# Antibody Fv variants against a Nitrosomonadales transporter

Target, a transporter from Nitrosomonadales: MGDIKKTASLPSLEGITLEVIVTRLSESMGWEAMAAVVPVRCFTHDPSIKSSLKFLRRTPWARKKVEQLYLQQAQGSVESDFSYRDRH

Starting Fv, numbered sequentially along each chain: VH: EVQLLESGGGLVQPGGSLRLSCAASGFSSDWYASSWVRQAPGKGLEWVSTILGKSGKTYDAESVKGRFTISRDNSKNTLYLQMNSLRAEDTAVYYCAKYSPWIDEDSRPHPEEPWGQGTLVTVSS VL: QSALTQPRSVSGSPGQSVTISCTGTRSDFGYIIFLSWYQQHPGKAPKVIIYDASIRPSGVPDRFSGSKSGNTASLTISGLQAEDEADYYCSAWDLFGLLFGGGTKVTVL

Modelled complex:
Amino acid sequence: MGDIKKTASLPSLEGITLEVIVTRLSESMGWEAMAAVVPVRCFTHDPSIKSSLKFLRRTPWARKKVEQLYLQQAQGSVESDFSYRDRH
Amino acid sequence: EVQLLESGGGLVQPGGSLRLSCAASGFSSDWYASSWVRQAPGKGLEWVSTILGKSGKTYDAESVKGRFTISRDNSKNTLYLQMNSLRAEDTAVYYCAKYSPWIDEDSRPHPEEPWGQGTLVTVSS
Amino acid sequence: QSALTQPRSVSGSPGQSVTISCTGTRSDFGYIIFLSWYQQHPGKAPKVIIYDASIRPSGVPDRFSGSKSGNTASLTISGLQAEDEADYYCSAWDLFGLLFGGGTKVTVL
């Protein structure tokens, strides 16, 4: 039986739904900061998880941007733990 | 047409203070973010500080954190930068820039990023 | 904290193409969401000529094009003209603020 321990990997979207992504981003950075980086109307006009999912599921370019933002946030946390210095 | 006008620059001694203003005209006040960016003589662009349009959350460059404070007065459509404990390395032309993304007919963002002409801050004995 | 690295200068003759690179050294550069290119003529404020790595704002000539692959973004000016002589900066929003490259002077020979 080989090694049963799982090793940490680079951040990925495996097993992560779009709802989880939007929920985590909105909680960690807030709708306005999300809109400054991914400037879509659903982040600026009465933003909600429901309205964001409705738009993002129909809009592949926006969904990709949101997914990239999520991965960037997760990658930044990994680098902060190893080599990246805290900017605050 | 959108116009941004910086003011408040001038000559100041090290350790001194200045307050820069950026007045916006000729456009909607629906900006997602507003920033100060500086350029030392003969050097490149350096980000200084950003304020988000709705929440007022701020982000500062490490080189100015604790010394500079970005703020705004939405009723006057004016952005401010309070600069304290000035140092010689703060000498630069200071630009304000505003970011207002909008979505074109293809639902892609098309940001408007107007910049002012800048105001010179000189920190010298 | 990683910087955006650009060559100090590039040059070309009228009608030729020049390419400016913008390379990030941080591992998250491949996930940069919003990368822009600014053009700055002497004594003037910068203006955006490419946003989202490859999209030209209205009014920017189609001889300007941008791309991004891996940790490098590129700005290409084809059919180089005298008025293209300027400084060019790449810029990216990250979770910790706004990054600028060091700038590239384009000289038209």
């Amino acid at each position: 039986m080989g090694d049963i321990k799982k090793t940490a990997s680079l951040p990925s979207l495996e097993g992560i739904t779009l709802e989880v992504i939007v929920t985590r981003l909105s909680e960690s950075m807030g709708w306005e900061a999300m809109a400054a980086v991914v400037p879509v109307r659903c982040f600026t006009h009465d933003p909600s998880i429901k309205s964001s999912l409705k738009f993002l599921r129909r809009t592949p370019w926006a969904r990709k941007k949101v997914e990239q933002l999520y991965l960037q946030q997760a990658q930044g946390s990994v680098e902060s733990d190893f080599s990246y210095r805290d900017r605050h | 047409e959108v116009q941004l006008l910086e003011s408040g620059g001038g000559l100041v001694q090290p350790g001194g203070s200045l307050r820069l203003s950026c007045a916006a005209s000729g456009f909607s006040s629906d900006w997602y973010a507003s920033s100060w960016v500086r350029q030392a003589p003969g050097k490149g662009l350096e980000w200084v500080s950003t304020i988000l349009g709705k929440s007022g959350k701020t982000y500062d460059a490490e080189s100015v954190k604790g010394r500079f404070t970005i703020s705004r007065d939405n009723s006057k459509n004016t952005l401010y930068l309070q600069m304290n404990s000035l140092r010689a390395e703060d000498t630069a032309v200071y630009y304000c820039a505003k970011y207002s993304p909008w979505i074109d007919e293809d639902s892609r963002p098309h940001p408007e990023e107007p910049w002012g002409q800048g105001t010179l801050v000189t920190v010298s004995s | 904290q990683s910087a955006l690295t650009q060559p100090r200068s590039v040059s070309g003759s009228p009608g030729q193409s020049v390419t400016i690179s913008c390379t990030g050294t941080r591992s998250d550069f491949g996930y940069i969401i919003f990368l822009s290119w600014y053009q700055q003529h002497p004594g003037k404020a910068p203006k955006v000529i490419i946003y989202d790595a490859s999209i030209r704002p209205s009014g920017v000539p189609d001889r300007f094009s941008g791309s991004k692959s891996g940790n490098t973004a590129s700005l290409t000016i084809s059919g180089l003209q005298a008025e293209d002589e300027a400084d060019y900066y790449c810029s990216a929003w990250d979770l910790f603020g706004l990054l600028f490259g060091g700038g590239t002077k384009v000289t038209v020979l």

All structures and effects were computed, and none was confirmed by experiment.

## Heavy Gly53 to Asn, light Ile33 to Asp

Here heavy Gly53 to Asn with light Ile33 to Asp kept predicted binding steady. In a shifted pose, heavy Asn53 gained a backbone hydrogen bond to target Glu32. Light Asp33 hydrogen-bonded to target Gln68, whereas isoleucine had lain against target Val37, Lys65, Gln68 and Leu69. Polar gains may have offset lost packing. The starting Fv remained the working design.

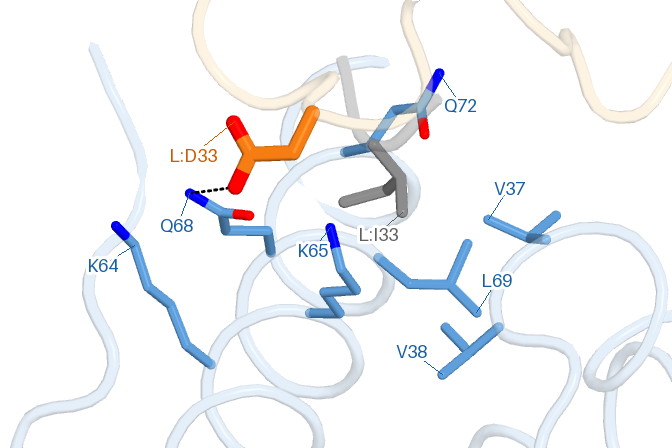
Light Ile33 to Asp near target Val37, Lys65 and Gln68, with the old side chain gray, the new orange and target residues blue. The close-ups each come from a single predicted structure, whose polar contacts are dashed; the discussion ignores those that don't recur across predictions.

## Light Leu95 to Gln

What light Leu95 to Gln did to predicted binding was weaken it. The leucine in CDR-L3 had only grazed target Met29 and Leu69, and the mutant could not be placed reliably, leaving the loss unexplained. It was dropped.

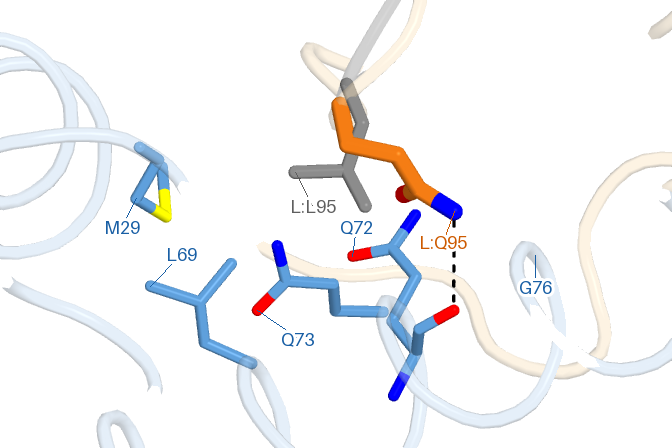
Light Leu95 to Gln near target Met29, Leu69 and Gln72.

## Heavy Lys54 to Tyr, heavy Pro109 to Phe

With heavy Lys54 to Tyr and Pro109 to Phe, the Fv was predicted to bind worse. Lys54 had made a backbone hydrogen bond to target Glu32, and Pro109 had rested against target Pro39 and Trp61. The mutant's pose was uncertain, so neither aromatic could be singled out. Both were discarded.

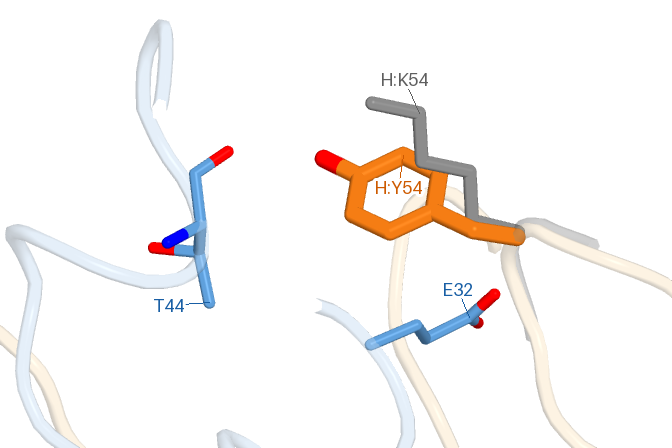
Heavy Lys54 to Tyr, overlaid on the earlier pose, with target Glu32 and Thr44.

## Light Asp94 to Tyr, light Phe96 to Ile

Here light Asp94 to Tyr with Phe96 to Ile raised predicted binding. Tyr94 met target Gln72, where aspartate had lacked a stable partner, and position 96 moved from target Tyr84 and Arg87 to Ala33. The shifted pose also gave light Leu95 a backbone hydrogen bond to target Gln72, suggesting that CDR-L3 sat better against the helices. This became the working design.

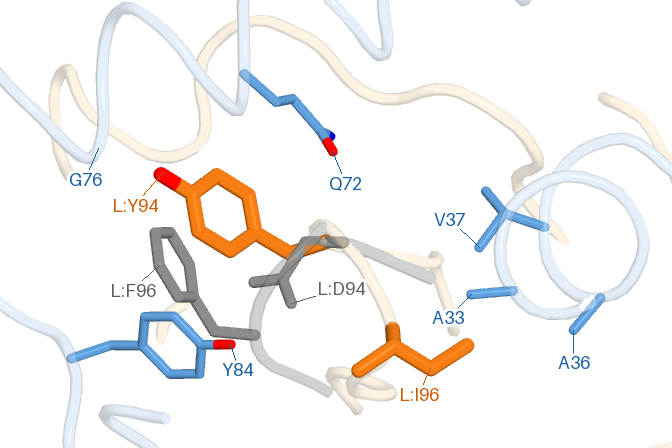
Light Asp94 to Tyr and Phe96 to Ile near target Ala33 and Gln72, with the old binder overlaid on the new pose.

## Light Ile32 to Tyr, light Leu95 to Gln

What light Ile32 to Tyr and Leu95 to Gln did to predicted binding was strengthen it greatly. Position 32 still only brushed target Gln68 and Gln72. Gln95 kept the backbone bond to target Gln72 and now lay against Tyr84, while light Gly30 gained a backbone bond to target Gln68. Since Gln95 alone had been unfavorable earlier, its effect probably depended on its neighbors. Both changes were kept.

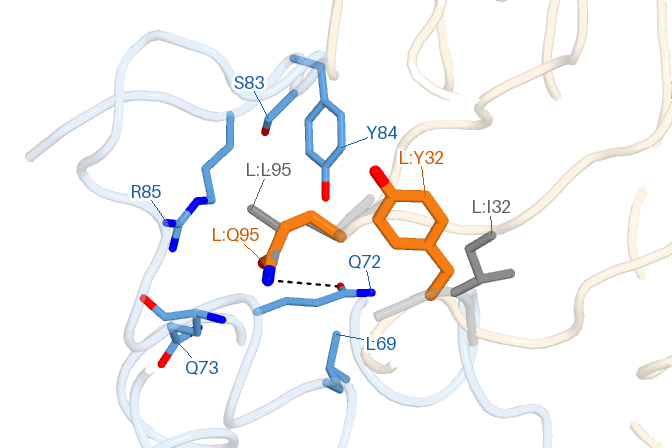
Light Ile32 to Tyr and Leu95 to Gln near target Gln72, Gln73 and Tyr84.

## Heavy Trp102 to Leu, light Gly30 to Asp, light Ile33 to Leu

With heavy Trp102 to Leu, light Gly30 to Asp and light Ile33 to Leu, the Fv was expected to bind better. Heavy Leu102 kept target Pro39 but lost Trp61, and light Asp30 preserved the backbone bond to target Gln68. Light Leu33 stayed against target Lys65, Gln68 and Leu69, while light Phe34 reached target Val38. No single change clearly explained the gain, and all were carried forward.

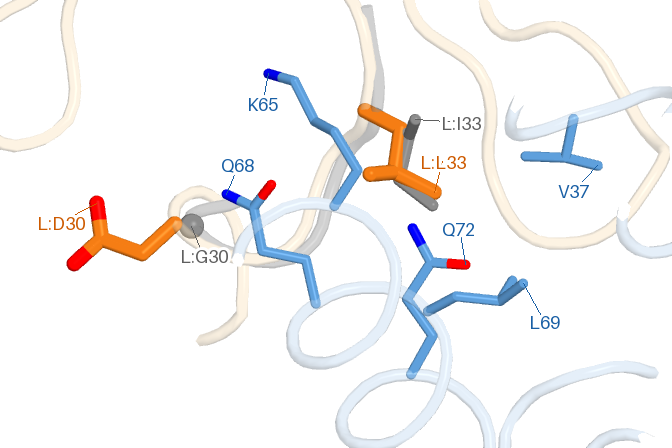
Light Gly30 to Asp and Ile33 to Leu near target Lys65, Gln68 and Leu69.

## Light Trp93 to Lys

Here light Trp93 to Lys raised predicted binding. Lysine retained tryptophan's contact with target Val37 and its backbone bond to target Gln72, and added hydrogen bonds to the backbone of target Ala36 and Val37. Carbonyls at a helix end often lack partners, which probably suited an amine on a long, flexible chain. This became the working design.

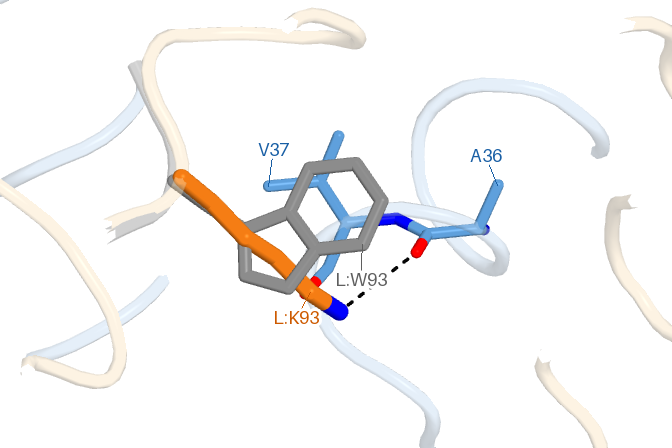
Light Trp93 to Lys with target Ala36 and Val37.

## Light Leu33 to Phe

What light Leu33 to Phe did to predicted binding was weaken it sharply. The ring added target Val37 and Val38 to leucine's contacts, but light Phe34 lost target Val38 and light Lys93 lost its bond to the target Val37 backbone. The extra bulk seemed to displace useful neighbors, and leucine stayed.

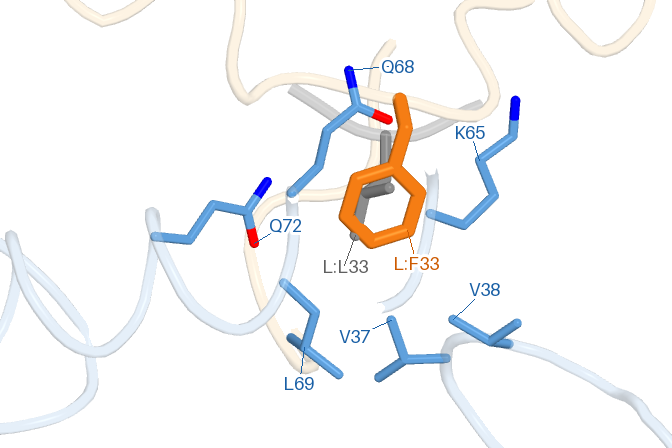
Light Leu33 to Phe among target Val37, Val38, Lys65 and Leu69.

## Heavy Tyr59 to Ser, light Gln95 to Thr

With heavy Tyr59 to Ser and light Gln95 to Thr, the Fv was predicted to bind worse. Serine gave up tyrosine's faint contact with target Ala33 and Ser83, while threonine kept the backbone bond to target Gln72. These small differences did not readily explain the decline. Neither change was kept.

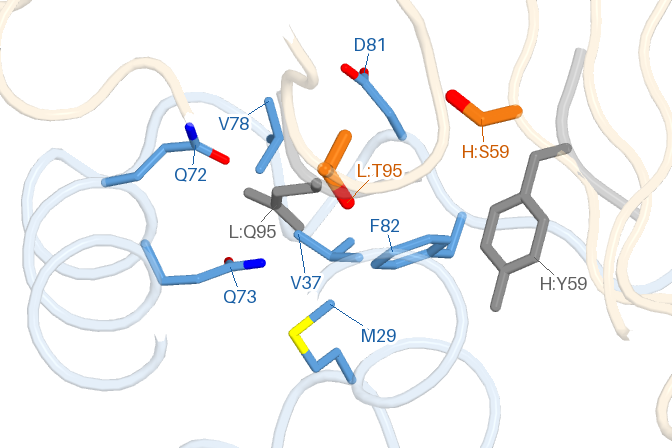
Light Gln95 to Thr and heavy Tyr59 to Ser, shown with target Gln72, Gln73 and Phe82.

## Heavy Lys54 to Asn, light Asp52 to Gln

Here heavy Lys54 to Asn with light Asp52 to Gln lowered predicted binding sharply. Heavy Asn54 kept the backbone bond to target Glu32, but neutral light Gln52 lost the salt bridge to target Lys65, and heavy Arg108 left target Trp61. The missing charge pair was a plausible cause, though not tested alone. The mutant was set aside.

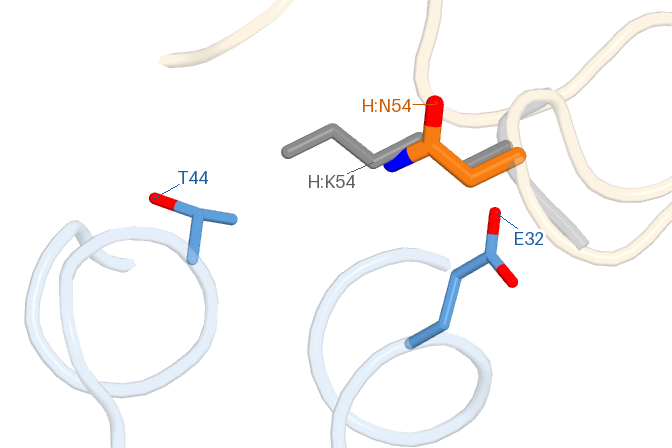
Heavy Lys54 to Asn with target Glu32 and Thr44.

## Heavy Leu52 to Met, light Leu99 to His

What heavy Leu52 to Met and light Leu99 to His did to predicted binding was weaken it. Methionine stayed against target Glu32 but traded Ala33 for Ala36, and light position 99 had no lasting target contact in either form. A poorer CDR-H2 fit or an indirect effect of histidine was possible. Both leucines stayed.

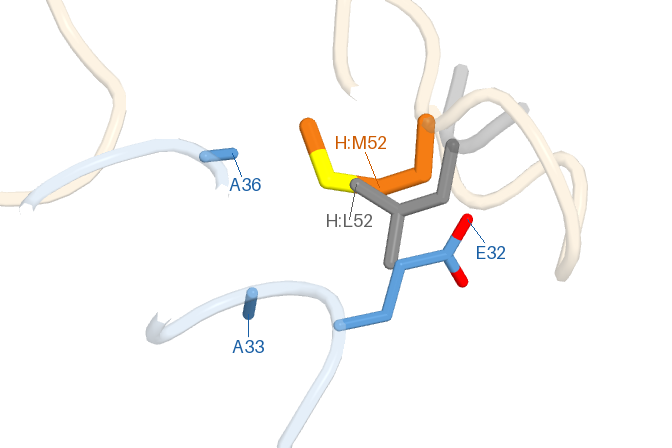
Heavy Leu52 to Met with target Glu32, Ala33 and Ala36.

## Heavy Ile103 to Phe

With heavy Ile103 to Phe, the Fv was expected to bind about equally well. The larger side chain kept target Pro39 and also reached Arg41, so this part of CDR-H3 apparently had room for a ring without profiting from it. The working design was unchanged.

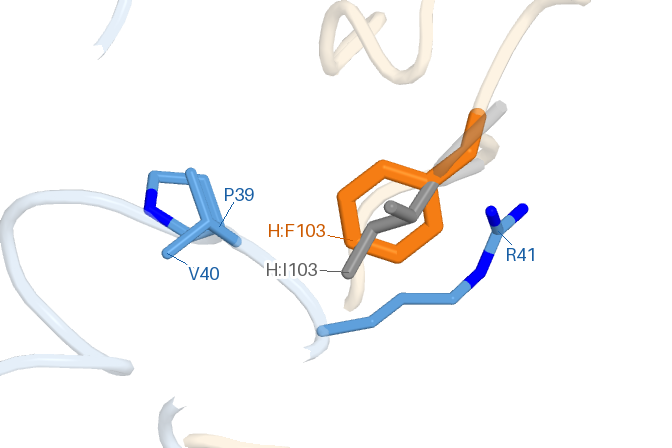
Heavy Ile103 to Phe with target Pro39, Val40 and Arg41.

## Light Leu33 to Trp, light Leu98 to Val

Here light Leu33 to Trp with Leu98 to Val lowered predicted binding steeply. Trp33 lost target Leu69 and Gln72, and light Lys93 lost both its packing and its hydrogen bond with target Val37. Position 98 stayed clear of the target. The resemblance to the Phe33 mutant suggested crowding again, and the pair was dropped.

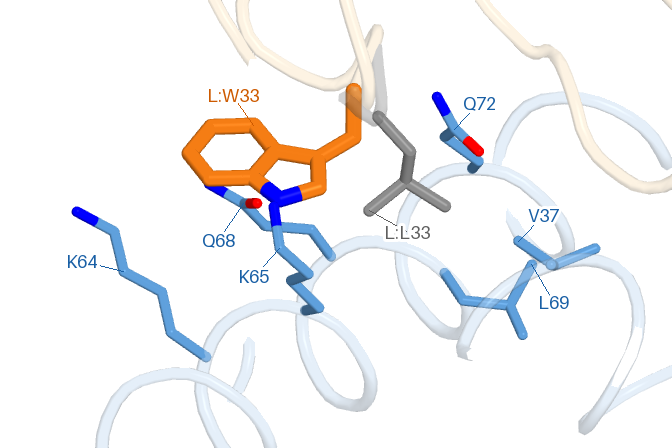
Light Leu33 to Trp near target Val37, Lys65, Gln68 and Leu69.

## Heavy Pro101 to Ile, heavy Ile103 to Asp, light Tyr31 to Ser

What heavy Pro101 to Ile, heavy Ile103 to Asp and light Tyr31 to Ser did to predicted binding was leave it much as it was. Heavy Ile101 spread over target Pro39, Val40, Arg41 and Thr44, whereas heavy Asp103 lost target Pro39. Light Ser31 gave up target Pro11 and Leu71 but kept the backbone bond to Gln72. Gains and losses may have cancelled, and none of the changes was adopted.

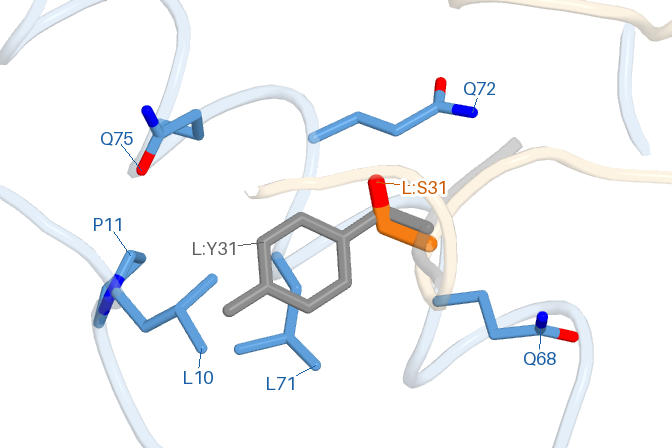
Light Tyr31 to Ser near target Pro11, Leu71 and Gln72.

## Heavy Tyr59 to Asn, light Asp28 to Asn

With heavy Tyr59 to Asn and light Asp28 to Asn, the Fv was predicted to bind worse. Light Asn28 lost target Gln75, and heavy Asn59 lost the glancing contact with target Ala33 and Ser83. Both mutants that shortened heavy Tyr59 had declined, hinting at a role for its ring, but each carried another change. This pair was also discarded.

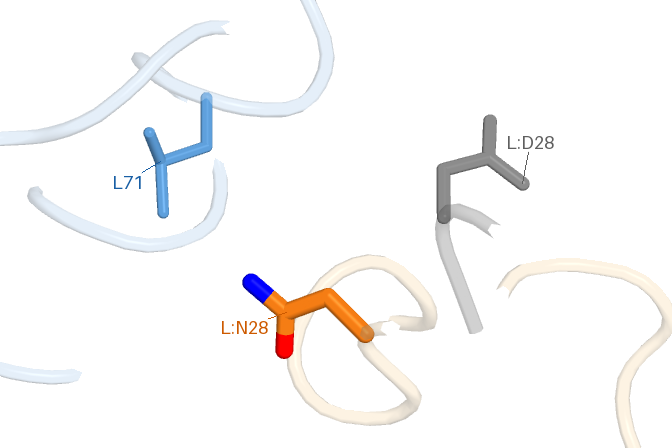
Light Asp28 to Asn near target Leu71, with the old binder overlaid on the new pose.

## Heavy Asp106 to Pro

Here heavy Asp106 to Pro kept predicted binding steady. The salt bridge to target Arg58 gave way to a backbone hydrogen bond with target Trp61, and heavy Asp104 paired with target Arg41, perhaps compensating. Aspartate was retained.

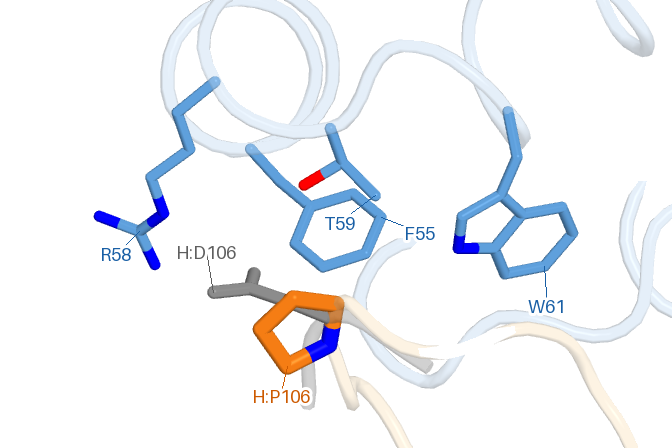
Heavy Asp106 to Pro near target Arg58 and Trp61.

## Heavy Tyr32 to Phe, heavy Arg108 to Gly

What heavy Tyr32 to Phe and Arg108 to Gly did to predicted binding was leave it essentially unchanged. The pose shifted, moving the ring at position 32 from target Thr44 to Ala35. Glycine removed a positive charge near target Lys65 but also most of the contact with target Trp61, possibly an even trade. The working design stood.

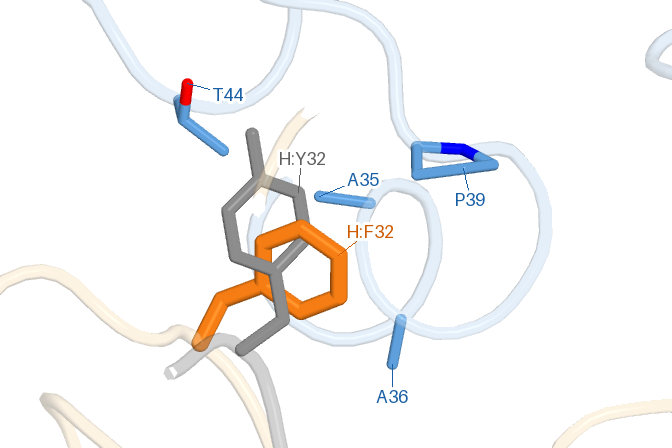
Heavy Tyr32 to Phe near target Ala35 and Thr44.

## Heavy Glu105 to Gly

With heavy Glu105 to Gly, the Fv was expected to bind about as well as before. Glutamate had only skimmed target Phe55, and glycine made similarly faint contacts with Phe55, Thr59 and Trp61. The side chain seemed dispensable, but the change was not carried forward.

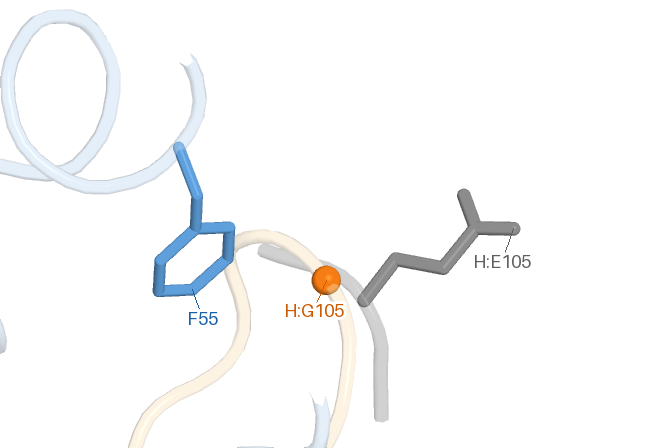
Heavy Glu105 to Gly with target Phe55.

## Final design and target preferences

The best design was the light Lys93 mutant, which also carried heavy Leu102 and light Asp30, Tyr32, Leu33, Tyr94, Gln95 and Ile96. It was predicted to bind far better than the starting Fv, with a confidently modelled interface.

Final sequence: VH: EVQLLESGGGLVQPGGSLRLSCAASGFSSDWYASSWVRQAPGKGLEWVSTILGKSGKTYDAESVKGRFTISRDNSKNTLYLQMNSLRAEDTAVYYCAKYSPLIDEDSRPHPEEPWGQGTLVTVSS VL: QSALTQPRSVSGSPGQSVTISCTGTRSDFDYYLFLSWYQQHPGKAPKVIIYDASIRPSGVPDRFSGSKSGNTASLTISGLQAEDEADYYCSAKYQIGLLFGGGTKVTVL

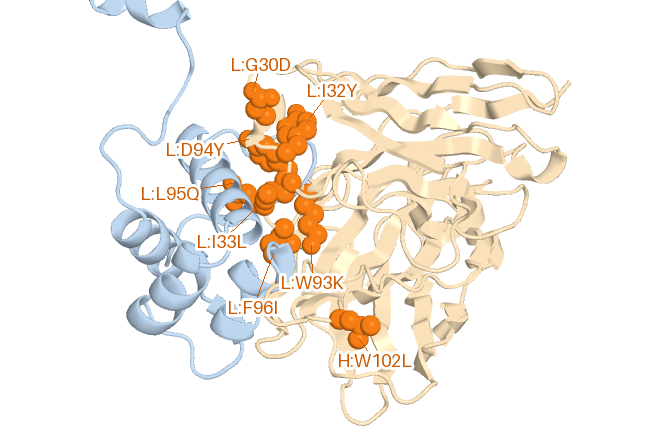
The final complex, with the target pale blue, the binder pale orange and side chains that differ from the start as orange spheres.

The predictions favored a light chain seated against the target helices bearing Val37 and Gln72. Lysine at light 93, the only gain traced to a single change, bonded to the backbone of target Ala36 and Val37. Light Tyr94, Gln95 and Ile96 were favored in combination, with backbone bonds from CDR-L1 and CDR-L3 converging on target Gln68 and Gln72. Light 33 suited a medium side chain such as leucine, and an acid at light 52 appeared worth keeping opposite target Lys65.

On the heavy chain, the predictions favored retaining CDR-H2 Leu52 to Ser55 around target Glu32, along with Tyr59 and with Pro109 against target Pro39 and Trp61, although that evidence came from paired changes. Heavy 103, 105 and 106 each tolerated a substitution without gain. The clearest thing to avoid was a large aromatic at light 33, which came with weaker anchoring of light Lys93 and a steep fall in predicted binding.